# Side-chain replacements in a nanobody against a Hyphomicrobium oxidase family protein

The starting design is a 126-residue nanobody, modelled with all three of its binding loops (CDRs) against a pyridoxamine 5'-phosphate oxidase family protein from Hyphomicrobium sp. Every structure and outcome here is a computer prediction, with no laboratory measurement behind it. Residues are numbered sequentially along each chain, not by an antibody scheme.

Target sequence: MEEALRAKILDLLSSQHLMTLATIRPDGYPQATTVNYINDGLTVYFATDAASQKVANITLNNKVSIAITSQTEDFYRLSGLSMSGVARRILEKHIADEIVLRLFSTLPQSKRYVPHDPERLAVYLITPVAMALVDYASGFGKRCLVEL

Starting nanobody: QVQLVESGGGLVQAGGSLRLSCAVSGRTRFLQMMGWFRQAPGKEREFVAGILVGSGRTYVADSAKGRFTISRDNAKNSVYLQMDSLKPEDTALYYCAAGFSGRSSSISDPEYYEYWGQGTQVTVSS

Predicted structure:
């Protein structure tokens, strides 16, 4: 991946905290939901209710997609990331607990949530397989594609 | 679990230069941003410069633009503040800070930095 493109993708990932997560239902319809995330490089982490439809979907088909957009009203400053990836559940308790802590810390220290029951959370990482970056500042509708 | 140690402060004549260093150790997984803040006696702590760990994008406060440069050495997990054309009004205690919860929009807000160093004194004489 070109260094300048990698930097733009990482800048977008580290500047946002909500993503649209697409999973595949057993009946074949996509499910798209808004979830909170954090990243470590290009790897994306999230947590969701273990009884949720998302968990059932990923259990049957771990191929997922995410979408992240910049938060701006200036259309010509919009950038967006689409990422195809593979979701894996994190079963190592100390790692999962650290990720949950970091997810909850996306708010200022004075406004952090009271922790939910960790036994009810399923924690995932998403390993990217392909990405598309749209950066309207470089030209309307221009896409930069990356295969990993 | 993160420790920050600043160094490089001291006494310098107006117009001079200093390079501050911040050594970062401990659990740095998911580190999002590093910042330099300063506090003069009787004043509030103010943002000087910051860097996003992932992209390397930098931000510099208006009072320091063109004079101060922040950089990061990923291999050494260290952050630097190059301070050129120093003025007496730059005299302050300079703090390094590390944020795990911040984003680019919060890089100048001290509330988004969980870990702070003890500070290093910079004194600029006229």
């Amino acid at each position: 991946m070109e260094e300048a493109l990698r930097a733009k993708i990482l800048d977008l990932l580290s500047s946002q905290h909500l993503m649209t997560l697409a999973t595949i239902r057993p009946d074949g319809y996509p499910q798209a939901t808004t979830v909170n995330y954090i990243n470590d490089g290009l790897t994306v982490y999230f947590a969701t209710d273990a009884a949720s439809q998302k968990v059932a979907n990923i259990t049957l088909n771990n191929k997922v997609s995410i979408a992240i957009t910049s938060q701006t009203e200036d259309f010509y400053r919009l950038s967006g990331l689409s990422m195809s990836g593979v979701a894996r559940r994190i079963l190592e308790k100390h790692i999962a607990d650290e990720i949950v802590l970091r997810l909850f810390s996306t708010l200022p220290q004075s406004k952090r949530y009271v922790p939910h029951d960790p036994e009810r959370l399923a924690v995932y990482l998403i390993t990217p397989v392909a990405m598309a970056l749209v950066d309207y500042a470089s030209g309307f509708g221009k896409r930069c594609l990356v295969e990993l | 679990q993160v420790q920050l140690v600043e160094s490089g402060g001291g006494l310098v004549q107006a117009g001079g230069s200093l390079r501050l260093s911040c050594a970062v150790s401990g659990r740095t997984r998911f580190l999002q941003m590093m910042g330099w803040f300063r506090q003069a006696p009787g004043k509030e702590r103010e943002f000087v410069a910051g860097i996003l760990v992932g992209s390397g994008r930098t931000y510099v406060a208006d009072s320091a633009k063109g004079r101060f440069t922040i950089s990061r050495d990923n291999a050494k997990n260290s952050v630097y503040l190059q301070m050129d054309s120093l003025k007496p009004e730059d005299t302050a205690l300079y703090y390094c800070a590390a944020g795990f919860s911040g984003r680019s929009s919060s890089i100048s807000d001290p509330e988004y930095y969980e870990y702070w160093g003890q500070g290093t004194q910079v004194t600029v004489s006229s």

In CDR1, Phe30 nestles among the target's strand residues Ile38, Asp40 and Tyr45 and helix residues Glu98, Ile99 and Arg102. Beside it, Arg27 and Arg29 form salt bridges with target Glu98 and Asp40. In CDR2, Arg57 pairs with target Asp11. CDR3 follows the target from Arg102 to Arg112 and also reaches Ser15 and Gln16.

Each trial alters the working design, the best so far, and is compared with it.

## Ser108→Pro

Problem: What does Ser108→Pro in CDR3 do?

Solution: The variant ranks better and becomes the working design. Neither side chain makes lasting contact with the target, so the effect is probably indirect: proline restricts the backbone and may steady the loop. Elsewhere, the binder's Phe30, Gln32 and Phe100 gain contacts with target Asn39, Ser14 and Ser105, respectively, while its Ser101 and Arg103 stop packing against target Ser105 and Ser15.

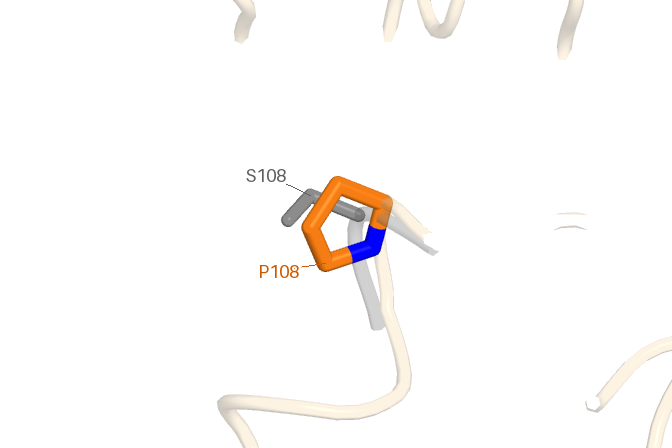
Ser108→Pro is shown with the old side chain gray and the new one orange; target residues, blue in these close-ups, are too distant to appear here. Only one of the repeated predictions is pictured each time, with dashes for its possible hydrogen bonds; the discussion ignores those that don't recur across predictions.

## Arg103→Ser and Glu114→Tyr

Problem: How do Arg103→Ser and Glu114→Tyr fare together in CDR3?

Solution: The pair is far inferior by the score and is dropped. In the working design, Arg103 rests against target His17 and hydrogen-bonds to the backbone of target Thr106, while Glu114 forms a salt bridge with target Arg112. Serine has much less reach and tyrosine lacks the charge. The variant has no reliable placement, and this trial cannot apportion the blame.

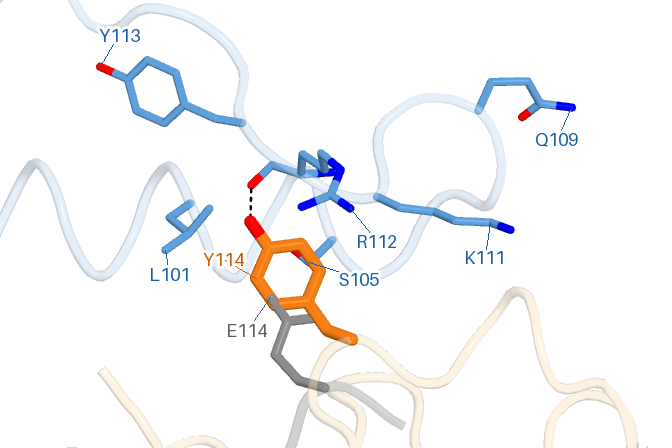
Glu114→Tyr is shown near target Ser105, Gln109 and Arg112.

## Gly54→Ser

Problem: What follows from Gly54→Ser in CDR2?

Solution: Predicted affinity decreases sharply, so glycine stays. Gly54 only grazes Leu10 on a target helix, and with serine the model cannot settle on a bound arrangement. A polar hydroxyl may be a poor neighbor for leucine, though so faint an original contact leaves the cause uncertain.

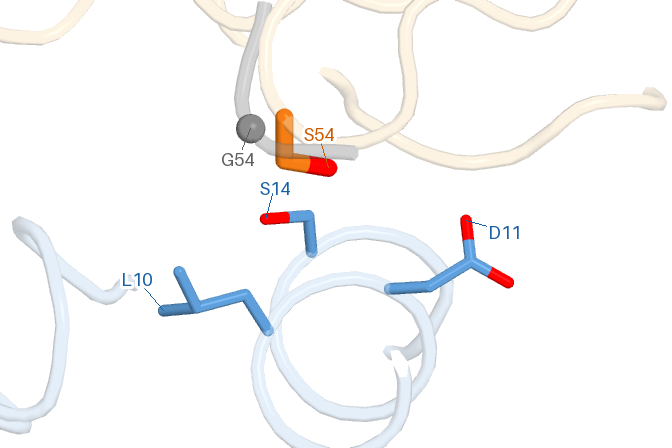
Gly54→Ser is shown beside target Leu10, Asp11 and Ser14.

## Glu114→Tyr

Problem: What does Glu114→Tyr do by itself?

Solution: It ranks far worse and is set aside. Neutral tyrosine cannot reproduce the salt bridge to target Arg112, and no trustworthy complex emerges. This replacement alone is enough to cause a large drop, which suggests that the negative charge matters and leaves the effect of Arg103→Ser unknown.

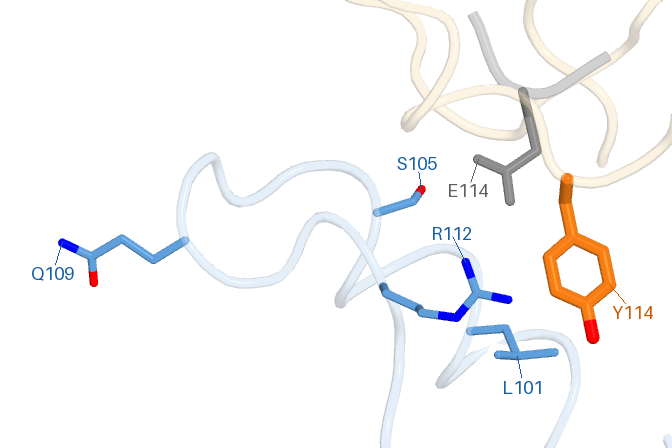
Glu114→Tyr is shown with target Leu101, Ser105, Gln109 and Arg112.

## Gly54→Val and Tyr112→Trp

Problem: What comes of combining Gly54→Val in CDR2 with Tyr112→Trp in CDR3?

Solution: The combination is predicted to boost binding greatly, and both replacements enter the working design. Where glycine hardly met target Leu10, valine packs against Leu10 and Ser14, offering a nonpolar surface that serine did not. Tryptophan keeps tyrosine's contacts with target Leu107 and Pro108, and its larger ring also reaches Thr106.

The binder's Glu111 gains a hydrogen bond to the backbone of target Ser110, while its Gln32 loses bonds to target Ser14 and Asn39, and its Ser55 loses one to target Asp11. Better packing plausibly outweighs these losses, but neither replacement can be credited alone.

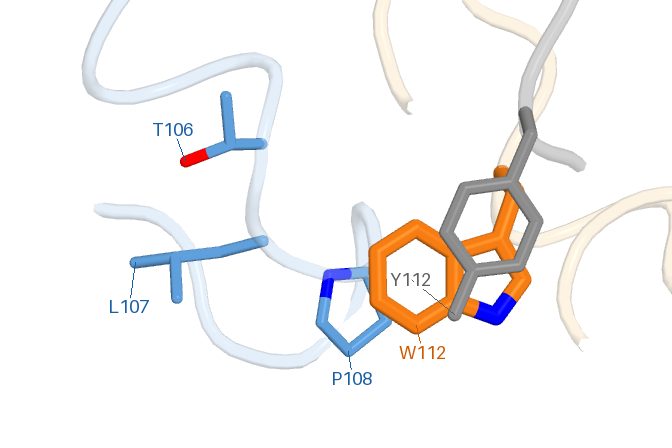
Tyr112→Trp is shown against target Thr106, Leu107 and Pro108.

## Phe100→Tyr

Problem: How does the design respond to Phe100→Tyr in CDR3?

Solution: It is much less likely to bind, by the model, and phenylalanine remains. Phe100 lies against Arg102 and Ser105 on a target helix. Tyrosine adds only a hydroxyl, yet the predicted placement becomes unreliable. That group may lack room or a hydrogen-bond partner.

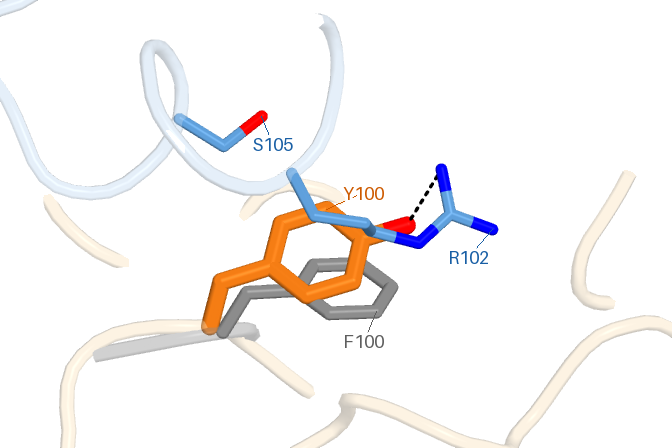
Phe100→Tyr is shown next to target Arg102 and Ser105.

## Tyr113→Leu

Problem: What is the effect of Tyr113→Leu in CDR3?

Solution: The variant is far inferior by the score and is not kept. Tyr113 hydrogen-bonds to target Gln109 through its backbone, which leucine could also do, so the contacts do not explain why the model finds no convincing complex. The aromatic ring may support the loop's own shape.

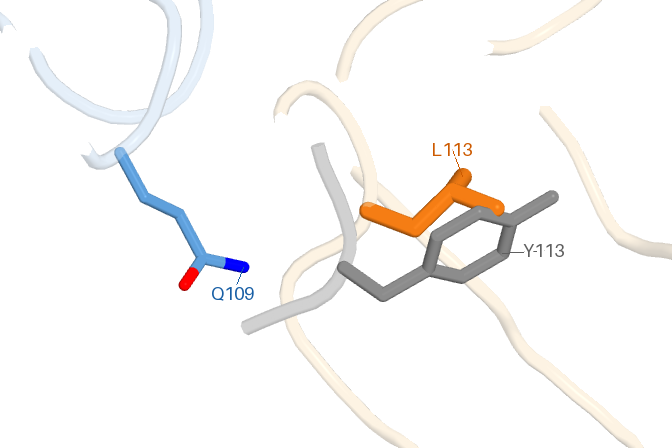
Tyr113→Leu is shown near target Gln109.

## Arg27→Trp

Problem: Where does Arg27→Trp in CDR1 leave the design?

Solution: It ranks far worse, so arginine is retained. Arg27 is only marginally in touch with target Glu98 at this stage, whereas tryptophan packs against it. The binder's Gln32 also gains contacts with target Ser14 and Asn39, while its Glu111 loses the bond to target Ser110. Added contact is no guarantee of improvement: a bulky neutral ring probably suits an acidic neighbor less well than a positive charge does.

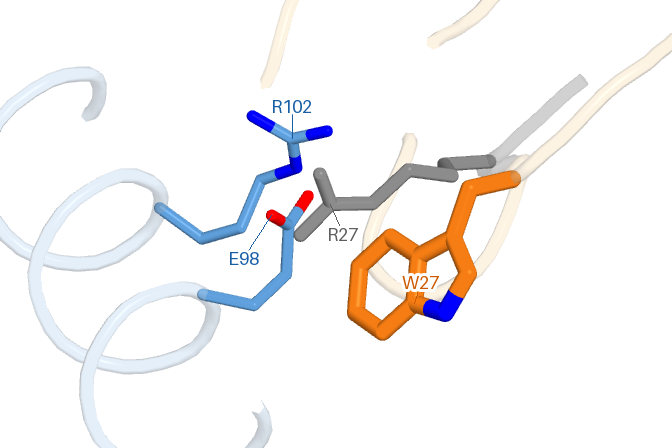
Arg27→Trp is shown beside target Glu98 and Arg102.

## Ser101→Thr

Problem: What does Ser101→Thr in CDR3 change?

Solution: Predicted affinity increases, and threonine joins the working design. Serine only brushes target His17 and Ser105, while threonine forms a hydrogen bond with His17. Its extra methyl group may hold the hydroxyl in a useful orientation. The gain comes even though the binder's Phe100 stops packing on target Ser105, and its Glu111 and Tyr113 lose hydrogen bonds to target Ser110 and Gln109.

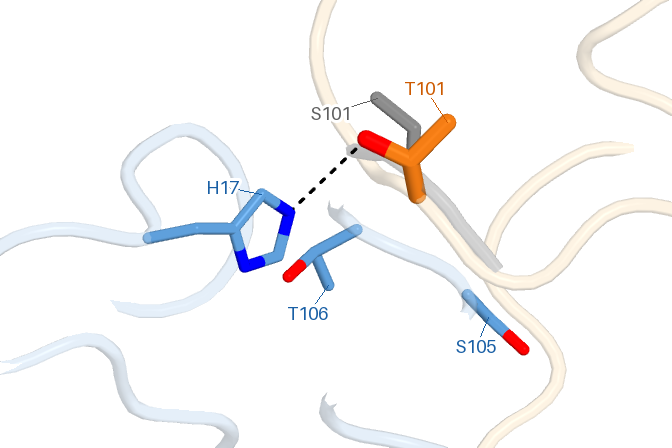
Ser101→Thr is shown with target His17, Ser105 and Thr106.

## Glu114→Tyr with Thr101 present

Problem: How does Glu114→Tyr fare in the updated working design?

Solution: It is predicted to diminish binding severely and is discarded. Glu114 now forms its salt bridge with target Arg102 and hydrogen-bonds to target Ser105. With tyrosine, the binder has no dependable position. The partner arginine has changed, but an acidic side chain still appears to suit this basic patch.

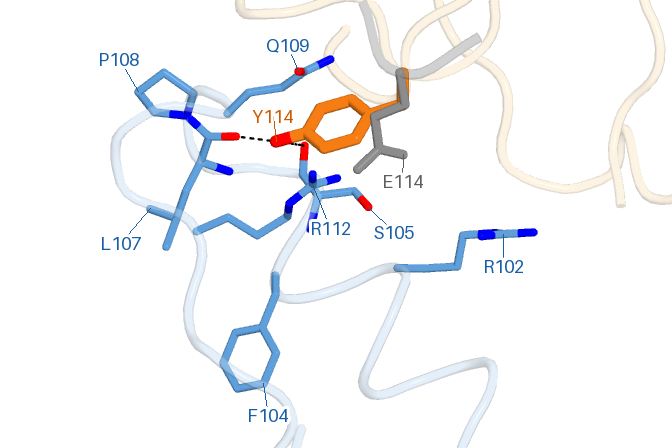
Glu114→Tyr is shown near target Arg102, Ser105 and Arg112.

## Trp112→Asn

Problem: What happens with Trp112→Asn in CDR3?

Solution: Binding becomes far less likely, by the model, and tryptophan stays. Its broad ring covers target Thr106, Leu107 and Pro108, a largely nonpolar surface. Small, polar asparagine probably cannot supply that packing, and the modelled complex is left uncertain.

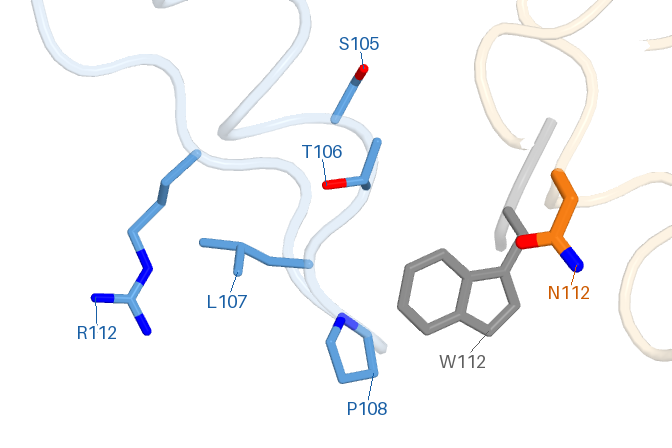
Trp112→Asn is shown facing target Thr106, Leu107 and Pro108.

## Trp112→Tyr and Glu114→Tyr

Problem: What results from pairing Trp112→Tyr with Glu114→Tyr?

Solution: The variant ranks far worse, and neither replacement is adopted. It shrinks the ring that lies on target Thr106, Leu107 and Pro108 and removes the charge that pairs with target Arg102, and no credible arrangement is found. Since Glu114→Tyr is so costly alone, this says little about tyrosine versus tryptophan at binder position 112.

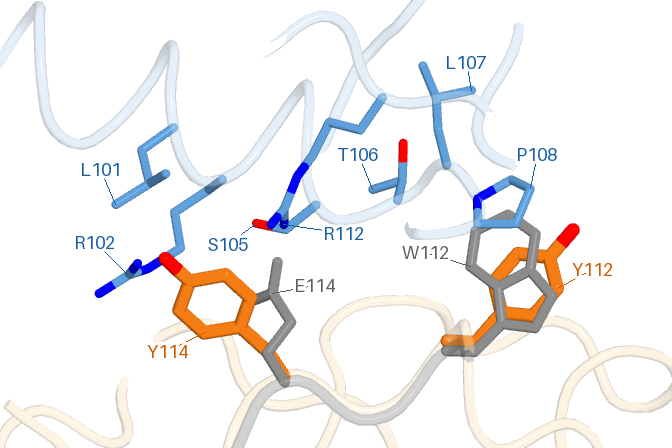
Trp112→Tyr and Glu114→Tyr are shown with target Arg102, Ser105, Thr106, Leu107 and Pro108.

## Gly102→Asp and Arg103→Pro

Problem: How do the adjacent CDR3 replacements Gly102→Asp and Arg103→Pro turn out?

Solution: Predicted affinity decreases steeply, so both are left behind. The backbone of Gly102 hydrogen-bonds to target His17, while Arg103 packs on that histidine and bonds to the backbone of target Thr106. The variant cannot be placed with confidence. Aspartate may crowd the site, and proline removes arginine's reach while constraining the loop; either or both could be responsible.

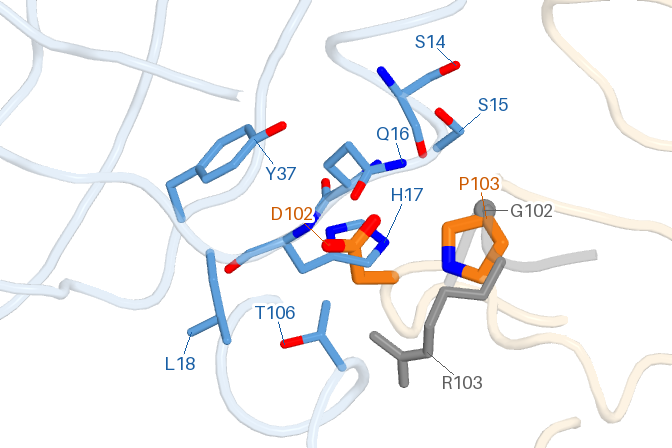
Gly102→Asp and Arg103→Pro are shown near target Gln16, His17 and Thr106, with the variant laid onto the earlier design's pose.

## Pro108→Ser and Glu114→Tyr

Problem: What do Pro108→Ser and Glu114→Tyr do in combination?

Solution: The result is far inferior by the score, and the working design stands. The binder's Pro108 has no persistent target contact, whereas Glu114 engages target Arg102 and Ser105. Losing the glutamate could by itself account for the unreliable complex, so any cost of restoring serine is hidden.

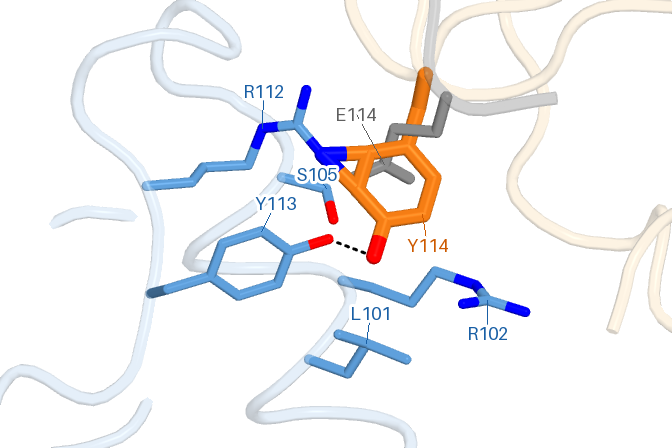
Glu114→Tyr is shown with target Arg102, Ser105 and Arg112.

## Phe30→Leu and Gly102→Arg

Problem: What is the outcome of Phe30→Leu in CDR1 with Gly102→Arg in CDR3?

Solution: Together they are predicted to diminish binding greatly, and neither is carried forward. Phe30 fills the space among target Ile38, Asn39, Asp40, Tyr45, Glu98, Ile99 and Arg102, and the binder's Gly102 bonds through its backbone to target His17. The model gives no firm placement for the variant. Leucine may underfill the pocket and arginine may crowd the histidine, but their effects cannot be separated.

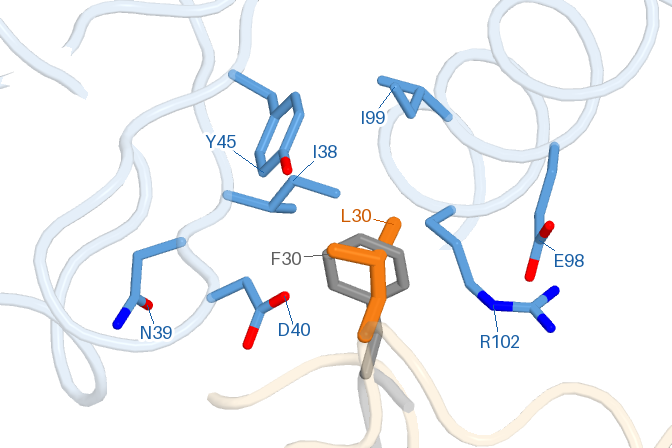
Phe30→Leu is shown among target Ile38, Asp40, Tyr45, Ile99 and Arg102.

## The resulting design

The best design carries Gly54→Val, Ser101→Thr, Ser108→Pro and Tyr112→Trp. It ranks far better than the starting design, and its interface is predicted with confidence.

Final nanobody: QVQLVESGGGLVQAGGSLRLSCAVSGRTRFLQMMGWFRQAPGKEREFVAGILVVSGRTYVADSAKGRFTISRDNAKNSVYLQMDSLKPEDTALYYCAAGFTGRSSSIPDPEWYEYWGQGTQVTVSS

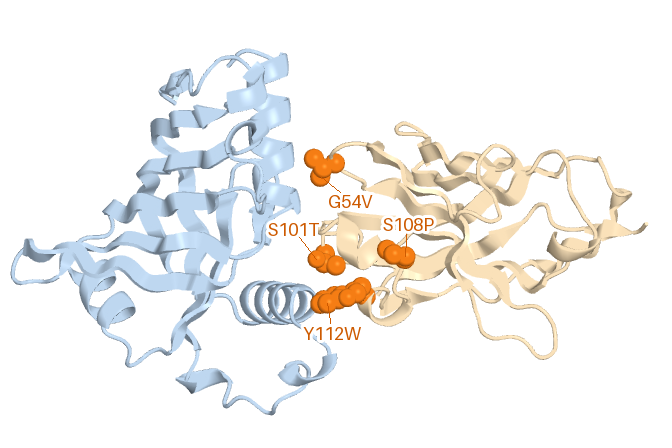
The whole final complex is shown with the target pale blue, the binder pale orange and the side chains that differ from the start as orange spheres.

## What this target wants from a binder

The predictions favor nonpolar packing supported by complementary charges. Binder Phe30 occupies the pocket between the target's strands and helix, and Phe100 rests on target Arg102. Val54 against target Leu10 and Trp112 across target Thr106, Leu107 and Pro108 are favored as a pair. Binder Arg27, Arg29 and Arg57 meet the target's acidic Glu98, Asp40 and Asp11, though only Arg27 is tested. An acidic residue at binder position 114 appears important for the target's nearby arginines.

Near target His17, the model prefers threonine to serine at binder position 101, alongside the contacts of Gly102 and Arg103. Away from the target surface, it prefers proline at binder position 108, perhaps for loop shape.

The predictions argue against serine at binder position 54, asparagine at 112, tyrosine at 100 or 114, leucine at 113 and tryptophan at 27. Changes to binder Phe30, Gly102 and Arg103 fare badly too, but only in combinations, so their individual tolerance remains open.